Designing an antibody Fv against chorismate mutase

How does an antibody grip a surface where charged and greasy side chains lie side by side? This largely helical site on chorismate mutase mixes glutamates and arginines with leucine, alanine and proline. Covering the nonpolar groups is generally favourable, but it also strips water from their charged neighbours, which then need other partners.

The target sequence is: MTSAPTPPKAKHCETMADVRREIDRLDRELVRLMAERLRYIEEAARVKQDRGTVRDEARIEDVVAKVLAEAGKVNLAPEVAEPVWRLLIERSIAHEYVKFDANKSAAE

The starting Fv is: VH: QVQLVQSGGGVVQPGRSLKLSCLASGYTLKNHFMNWVKQRPGRGLEWIGRIWPQNGWTHYNQDFKDRFTISRDKSKNTLYLQMNSLRPEDTAVYYCARRYPSALHDWGQGTLVTVSS VL: DIQMTQSPSTLSASVGDRVTITCKASENVFKSFSWYQQKPGKAPKLLIYGASNLQTGVPSRFSGSGSGTDFTLTISSLQPDDFATYYCGQGFSSSTTFGQGTKVEVK

Structure prediction before any mutation:
């Protein structure tokens, strides 16, 4: 990401087929980024020593605050950004518990 | 250490407007959602809406969005609730509250608004 | 909107009793859930956040449990200071919603 990016703009589309093509392209990029993000959630599971530290309310709210700040810079509607990231965080925490428990079993 | 001090209440006639204030001290209005909550006499808590003070982004309970507006003045570290076209059922205590970190942690003392002829 | 339903609406109890209040959310709120205490003429006070975390200064006789849609507030041994109205609230969605309240009163 370049620093201080301008809000992205859509290409002009003539048909719904054009719109869907561009959304499908972007969804592939988003899935790749989400996969990378999930790998770092798995690193957090490896690094943490105490199961009780996997969920951290203050960290959740800090992540949301950072997401909302970035959304403001790139004109991503906050009514889209916040609910999406809150759900993403919850699914990430659930995944982190699974990986934490698997790591402890393997270290037996 | 965080304090929310409310003002601006009173008795008003139906159809009039009123603006409530909530002055924050002990922190700067920026990266915590600020909320307004209504409580009619003898009734429960009803969320009105919230504001993200950094950029003024708001979200409202559908029941209030047509007549009530939340705003803030960052230079005065103050949150506002503008209430228009007041009705007798708007008679209530109004609270401001700060979300911190994940719950309504800090509450103002409440401001009574009475709407009567 | 996520609806929060508390039970019971009113509870009569004596000092020393174990008190249990329940709250049900209409949708999954995970652990984004809180309990509040309110005494007459006063603002609500946060008791528990994140479903089970005790707020600083709240006595250890208070505890919260649950995740998803079903939540419980327990007072292990009711004290005179605990006669009050209790509210649940969810903070997962962009809107905050509260239960209708539970009044705990002297038997």

All structures and outcomes here are computational predictions, and none has been tested by experiment. HC and LC mark the binder's heavy and light chains, and numbering runs sequentially along each chain. Each trial mutates the reference, meaning the best design so far, and is judged against it.

1. HC R50, in CDR-H2, forms a salt bridge with target E82, while LC K31, in CDR-L1, rests against target R55. What's the verdict on HC R50S with LC K31I? Unfavourable, with far weaker predicted binding. The variant has no reliable bound position. A plausible cause is that serine has neither the reach nor the charge to pair with E82, although the LC mutation may share the blame.

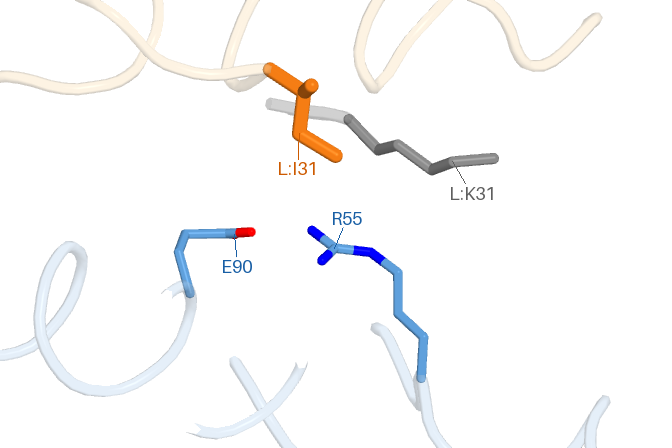
LC K31I near target R55 and E90, with the old side chain in gray, the new one in orange and target residues in blue. Throughout, dashed lines are the polar contacts of just the one model drawn; some don't hold up in repeat predictions, and the text doesn't count them.

2. HC R99, in CDR-H3, pairs with target E61 while sitting near the like charge of target R86. LC F30 lies against target L87 and E90, and LC G50, in CDR-L2, grazes target E57. Is HC R99K with LC F30D and G50L an upgrade? No, a large predicted downgrade. No dependable complex emerges. Aspartate would put a negative charge beside E90 and remove a ring from L87, but any of the three mutations could be responsible.

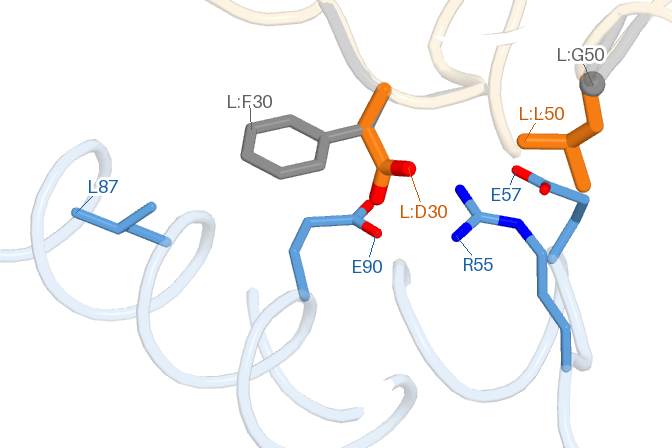
LC F30D and G50L, overlaid on the reference pose, with target R55, E57, L87 and E90.

3. HC W57, in CDR-H2, covers target L68, P78 and E82. HC P101, in CDR-H3, meets target A58, and LC G50 just reaches target E57. True or false: HC W57F and P101T with LC G50L strengthen binding. False; predicted binding gets much weaker. The Fv can no longer be placed with confidence. LC G50L has now appeared in two poor variants, so leucine may be too bulky there, but neither trial isolates it.

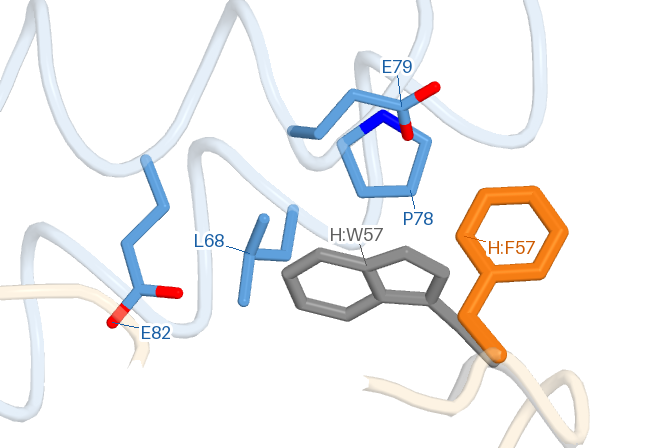
HC W57F, overlaid on the reference pose, with target L68, P78, E79 and E82.

4. LC Y49, a framework residue, leans on target E57, which LC N53 in CDR-L2 only brushes. Is the effect of LC Y49V with N53T on affinity enhancing, neutral or detrimental? Neutral, by prediction, so the reference stays. Neither new side chain keeps a consistent contact, while LC S32 gains a hydrogen bond to target R55. Either the lost contacts matter little or the new bond makes up for them.

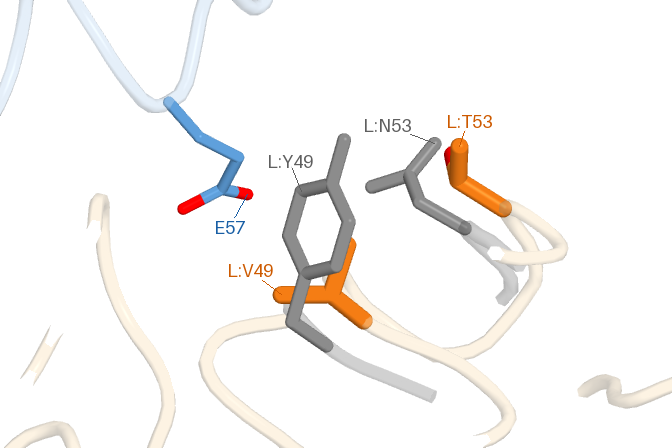
LC Y49V and N53T with target E57.

5. HC F33, in CDR-H1, sits against target L68 and E82, and LC G50 skims target E57. Is the variant with HC F33Q and LC G50Y a stronger binder than the reference? No, it is predicted to be far weaker. Its placement is too uncertain to show new contacts. Glutamine may be a poor neighbour for L68, or tyrosine may crowd a spot where glycine needs almost no room.

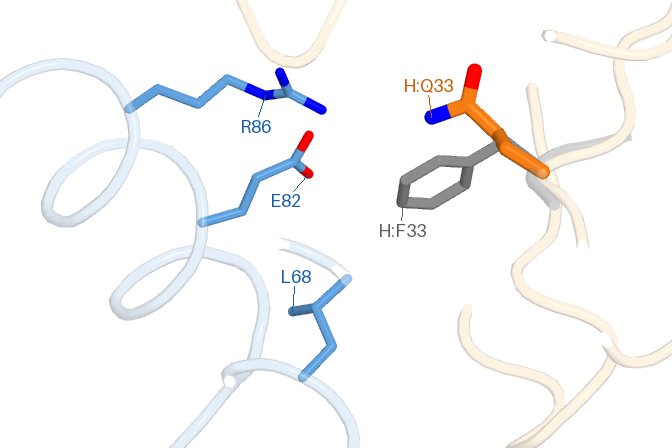
HC F33Q, overlaid on the reference pose, with target L68, E82 and R86.

6. HC T28, in CDR-H1, has no lasting contact with the target, whereas HC W57 covers target L68, P78 and E82 and HC P101 meets target A58. With HC T28S, W57Y and P101F, does the Fv still hold on as well as before? No, its predicted hold is much poorer. No trustworthy binding arrangement is found. The two contact positions are the likelier culprits, since one ring shrinks while a compact proline gives way to a bulky group, but their effects cannot be separated.

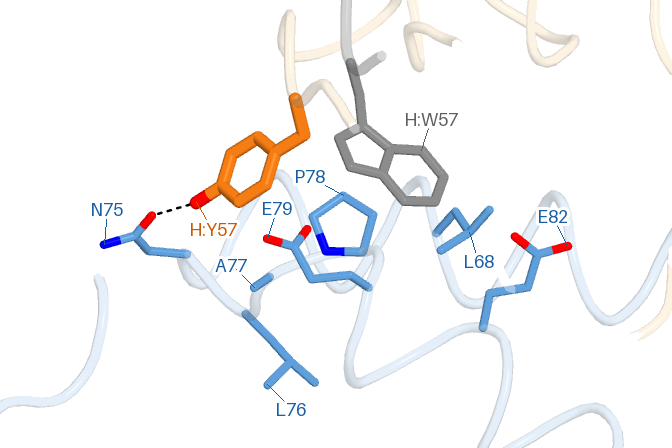
HC W57Y with target residues including L68, P78, E79 and E82.

7. Return to HC F33 and its contacts with target L68 and E82. What's the verdict on HC F33I alone? Neutral: predicted binding is about the same, and phenylalanine stays. Isoleucine gives up those contacts and only brushes target R86, while HC R50 now lies near that same positive charge. The aromatic ring appears dispensable, at least when its replacement is nonpolar.

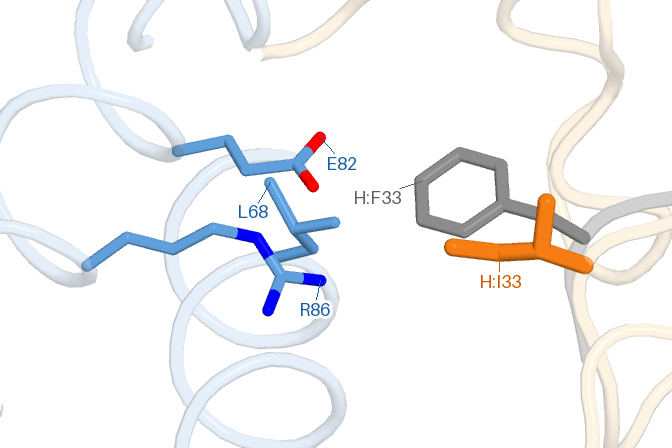
HC F33I with target L68, E82 and R86.

8. HC F33 touches target L68 and E82, LC F30 touches target L87 and E90, and LC F92, in CDR-L3, touches target R86 and L87. Is HC F33W with LC F30P and F92Y an upgrade? No, the prediction is a steep downgrade. The variant finds no convincing fit. Tryptophan adds bulk, proline restricts the backbone and tyrosine adds a hydroxyl that needs a partner, so there are several possible causes.

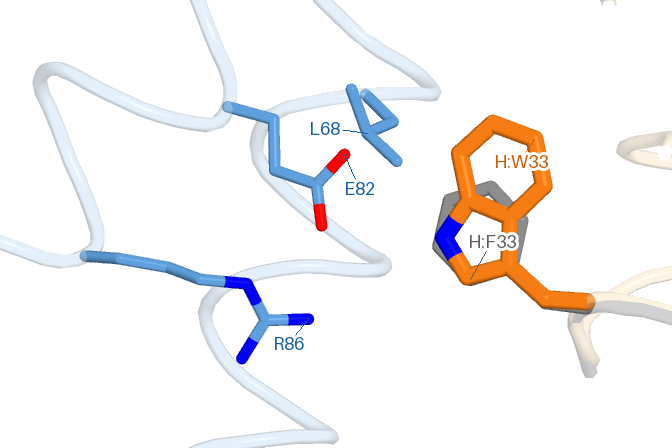
HC F33W, overlaid on the reference pose, with target L68, E82 and R86.

9. HC S102, in CDR-H3, hydrogen-bonds to target E57 and nestles against target E61. True or false: HC S102I strengthens binding. False; computed binding gets weaker. The bound geometry becomes uncertain, but this time a single mutation is responsible. The isoleucine side chain cannot donate a hydrogen bond, and its greasy bulk probably suits the neighbouring carboxylates poorly.

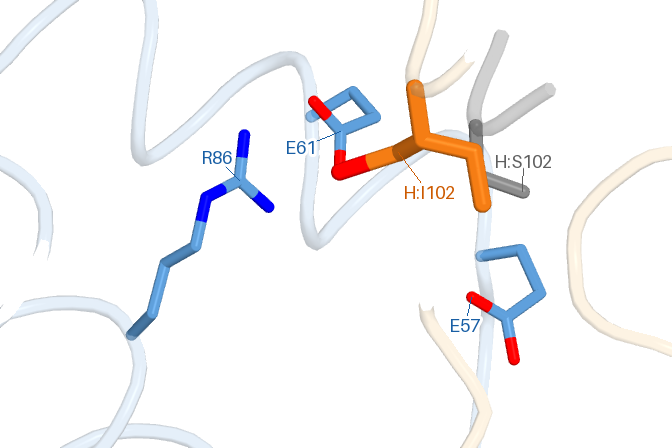
HC S102I with target E57, E61 and R86.

10. HC N55, in CDR-H2, makes no regular contact with the target, and LC K31 rests against target R55. How would you classify HC N55L with LC K31Q: enhancing, neutral or detrimental? Enhancing for predicted affinity, and this variant becomes the reference. HC L55 now lies against target L68 and P78, while LC Q31 keeps the contact with R55. Leucine plausibly buries more of the nonpolar patch, and glutamine removes a positive charge beside an arginine. Either or both could explain the gain.

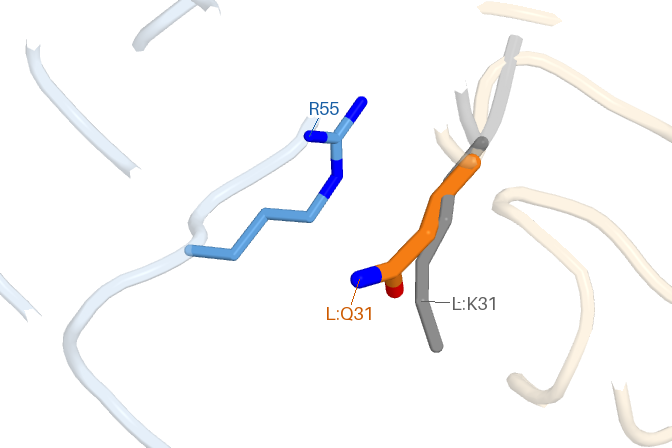
LC K31Q with target R55.

11. LC F30 still lies against target L87 and E90. Is the LC F30Y variant a stronger binder than the new reference? No, it is predicted to be equivalent, and the mutation is not kept. Tyrosine touches the same residues, which suggests that the ring does the work and the hydroxyl adds little.

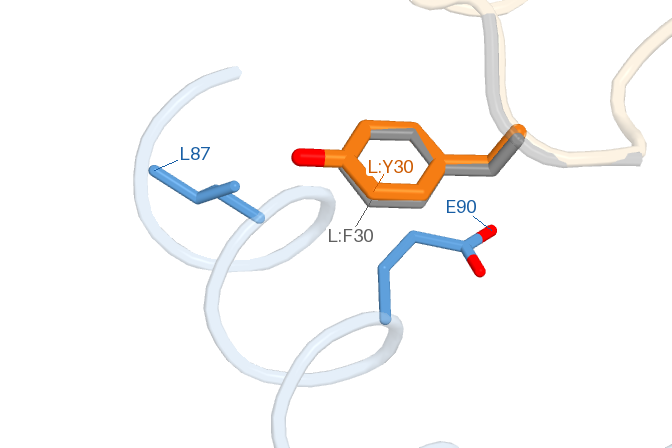
LC F30Y with target L87 and E90.

12. In the reference, HC W57 spans target L68, P78, E79 and E82, while HC Y100, in CDR-H3, has no stable target contact. Does the variant with HC W57Y and Y100K hold on as well as before? No, it is expected to hold on less well. HC Y57 reaches only P78, and HC K100 finds no partner on the target. HC P101 gains contact with target E61, but HC S102 loses its hydrogen bond to target E57 and its packing against both glutamates. The smaller ring and a shift in CDR-H3 may both contribute.

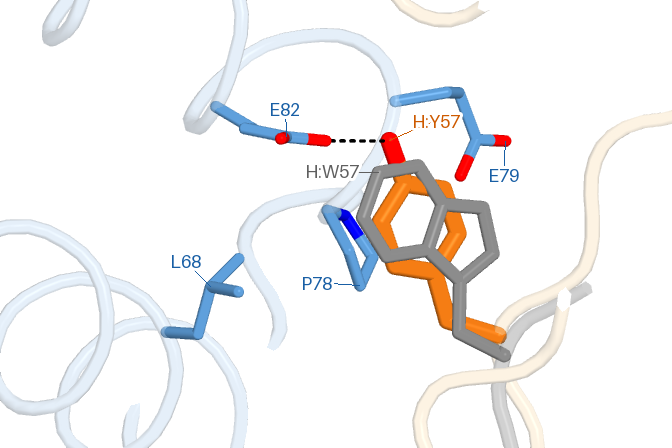
HC W57Y with target L68, P78, E79 and E82.

13. The reference still has HC W57 across target L68, P78, E79 and E82, HC Y100 without a steady contact, and HC P101 against target E57 and A58. What's the verdict on HC W57Y, Y100K and P101D together? Favourable: predicted binding improves, and all three enter the reference. HC Y57 touches P78, E79 and E82 and hydrogen-bonds to E82. HC K100 stays unengaged, HC D101 only skims target E57, A58 and E61, and HC S102 trades its packing for a new hydrogen bond to E61. Only HC P101D separates this variant from trial 12, so it makes the difference in this setting. Its own contacts do not explain why, especially as an acid among acids. Replacing proline may let the loop settle differently and bring other groups into bonding range.

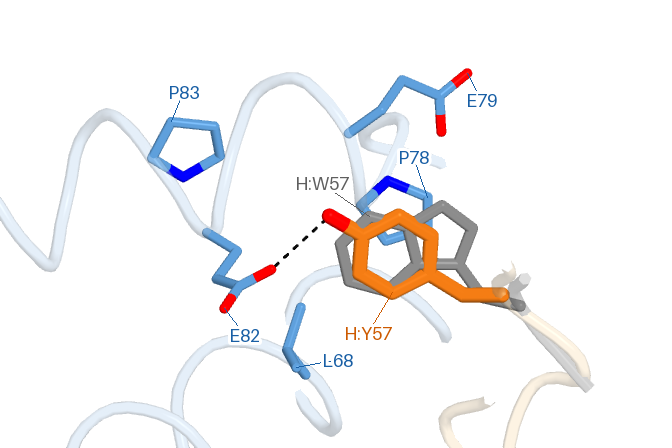
HC W57Y with target L68, P78, E79, E82 and P83.

14. HC R99 keeps its salt bridge to target E61, close to target R86. Is HC R99K alone an upgrade? No, a predicted downgrade. Lysine loses the bridge but remains near the like charge of R86. Farther away, HC L55 comes off target L68 and P78, and HC Y57 loses its hydrogen bond to target E82. Positive charge alone seems insufficient: arginine's longer reach and broad guanidinium group probably secure E61 and help position the rest of the Fv.

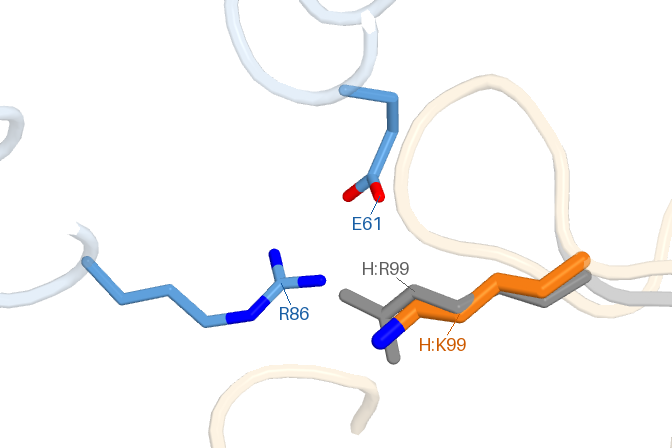
HC R99K with target E61 and R86.

15. The ring of LC F30 rests on target L87 and E90. True or false: LC F30P alone strengthens binding. False; modelled binding gets far weaker. No well-defined complex remains. Proline removes the aromatic surface that tyrosine preserves in trial 11, and it may also distort CDR-L1. This mutation could be enough to account for trial 8, though that does not clear the other two made there.

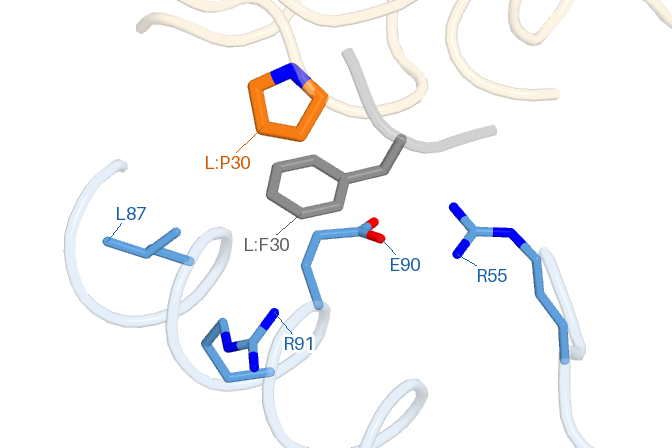
LC F30P with target R55, L87, E90 and R91.

16. HC W52, in CDR-H2, presses against target A65 and L68. Is HC W52F enhancing, neutral or detrimental? Enhancing, according to the prediction, and the variant becomes the reference. Phenylalanine keeps both contacts, while HC Q54 now meets target A69, HC Y57 reaches target L68, and HC R99 adds packing against target E61. The smaller ring probably lets its neighbours draw closer to the helix.

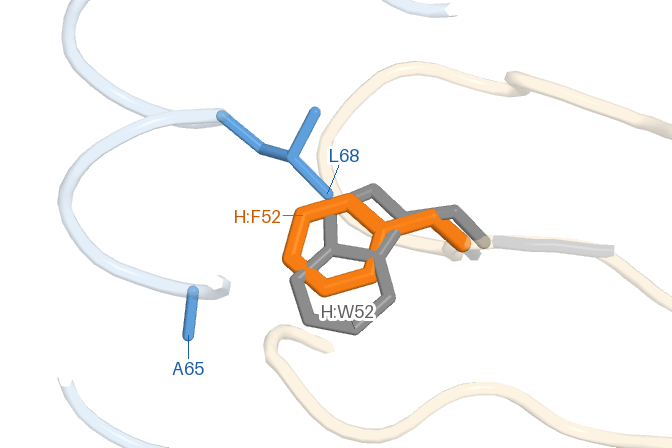
HC W52F with target A65 and L68.

The best design overall is the one from trial 16, which carries HC W52F, N55L, W57Y, Y100K and P101D with LC K31Q. It is predicted to bind far better than the starting Fv, although confidence in its modelled interface is only moderate.

Its sequence is: VH: QVQLVQSGGGVVQPGRSLKLSCLASGYTLKNHFMNWVKQRPGRGLEWIGRIFPQLGYTHYNQDFKDRFTISRDKSKNTLYLQMNSLRPEDTAVYYCARRKDSALHDWGQGTLVTVSS VL: DIQMTQSPSTLSASVGDRVTITCKASENVFQSFSWYQQKPGKAPKLLIYGASNLQTGVPSRFSGSGSGTDFTLTISSLQPDDFATYYCGQGFSSSTTFGQGTKVEVK

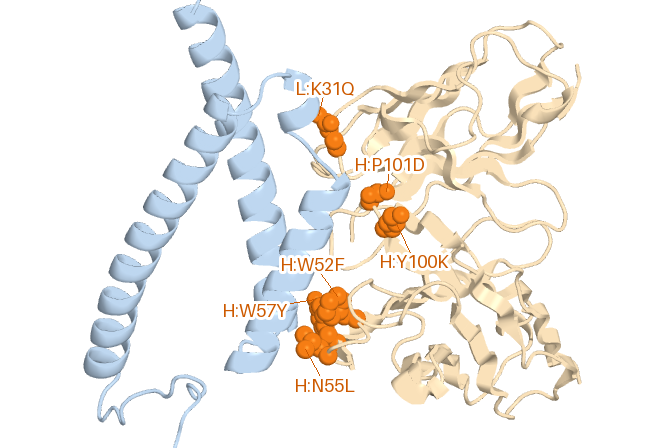
The whole final complex, with the target in pale blue, the binder in pale orange and the side chains that differ from the start as orange spheres.

So what does this target want from a binder? On the nonpolar patch formed by target A65, L68 and P78, the predictions favour well-fitted CDR-H2 side chains over the largest ones: phenylalanine at HC 52, leucine at HC 55 and tyrosine at HC 57, which also hydrogen-bonds to target E82. Only the phenylalanine is tested alone, and the tyrosine appears in an improved design only alongside HC K100 and D101. Against target L87 and E90, they favour an aromatic ring at LC 30, either phenylalanine or tyrosine, with LC F92 covering the same stretch.

For the target's glutamates, the predictions favour precisely placed polar partners. Arginine at HC 99 pairs with E61, and a small hydrogen-bond donor, serine at HC 102, serves E57 and E61. Arginine at HC 50 pairs with E82 and looks worth keeping, though it is never mutated alone. There is more latitude at HC 33 and LC 49, where isoleucine and valine respectively are tolerated.

The predictions argue against lysine at HC 99, isoleucine at HC 102 and proline at LC 30. With less certainty, because the evidence comes from combined mutations, they also discourage aspartate at LC 30, large side chains at LC 50 and loss of the HC R50 salt bridge.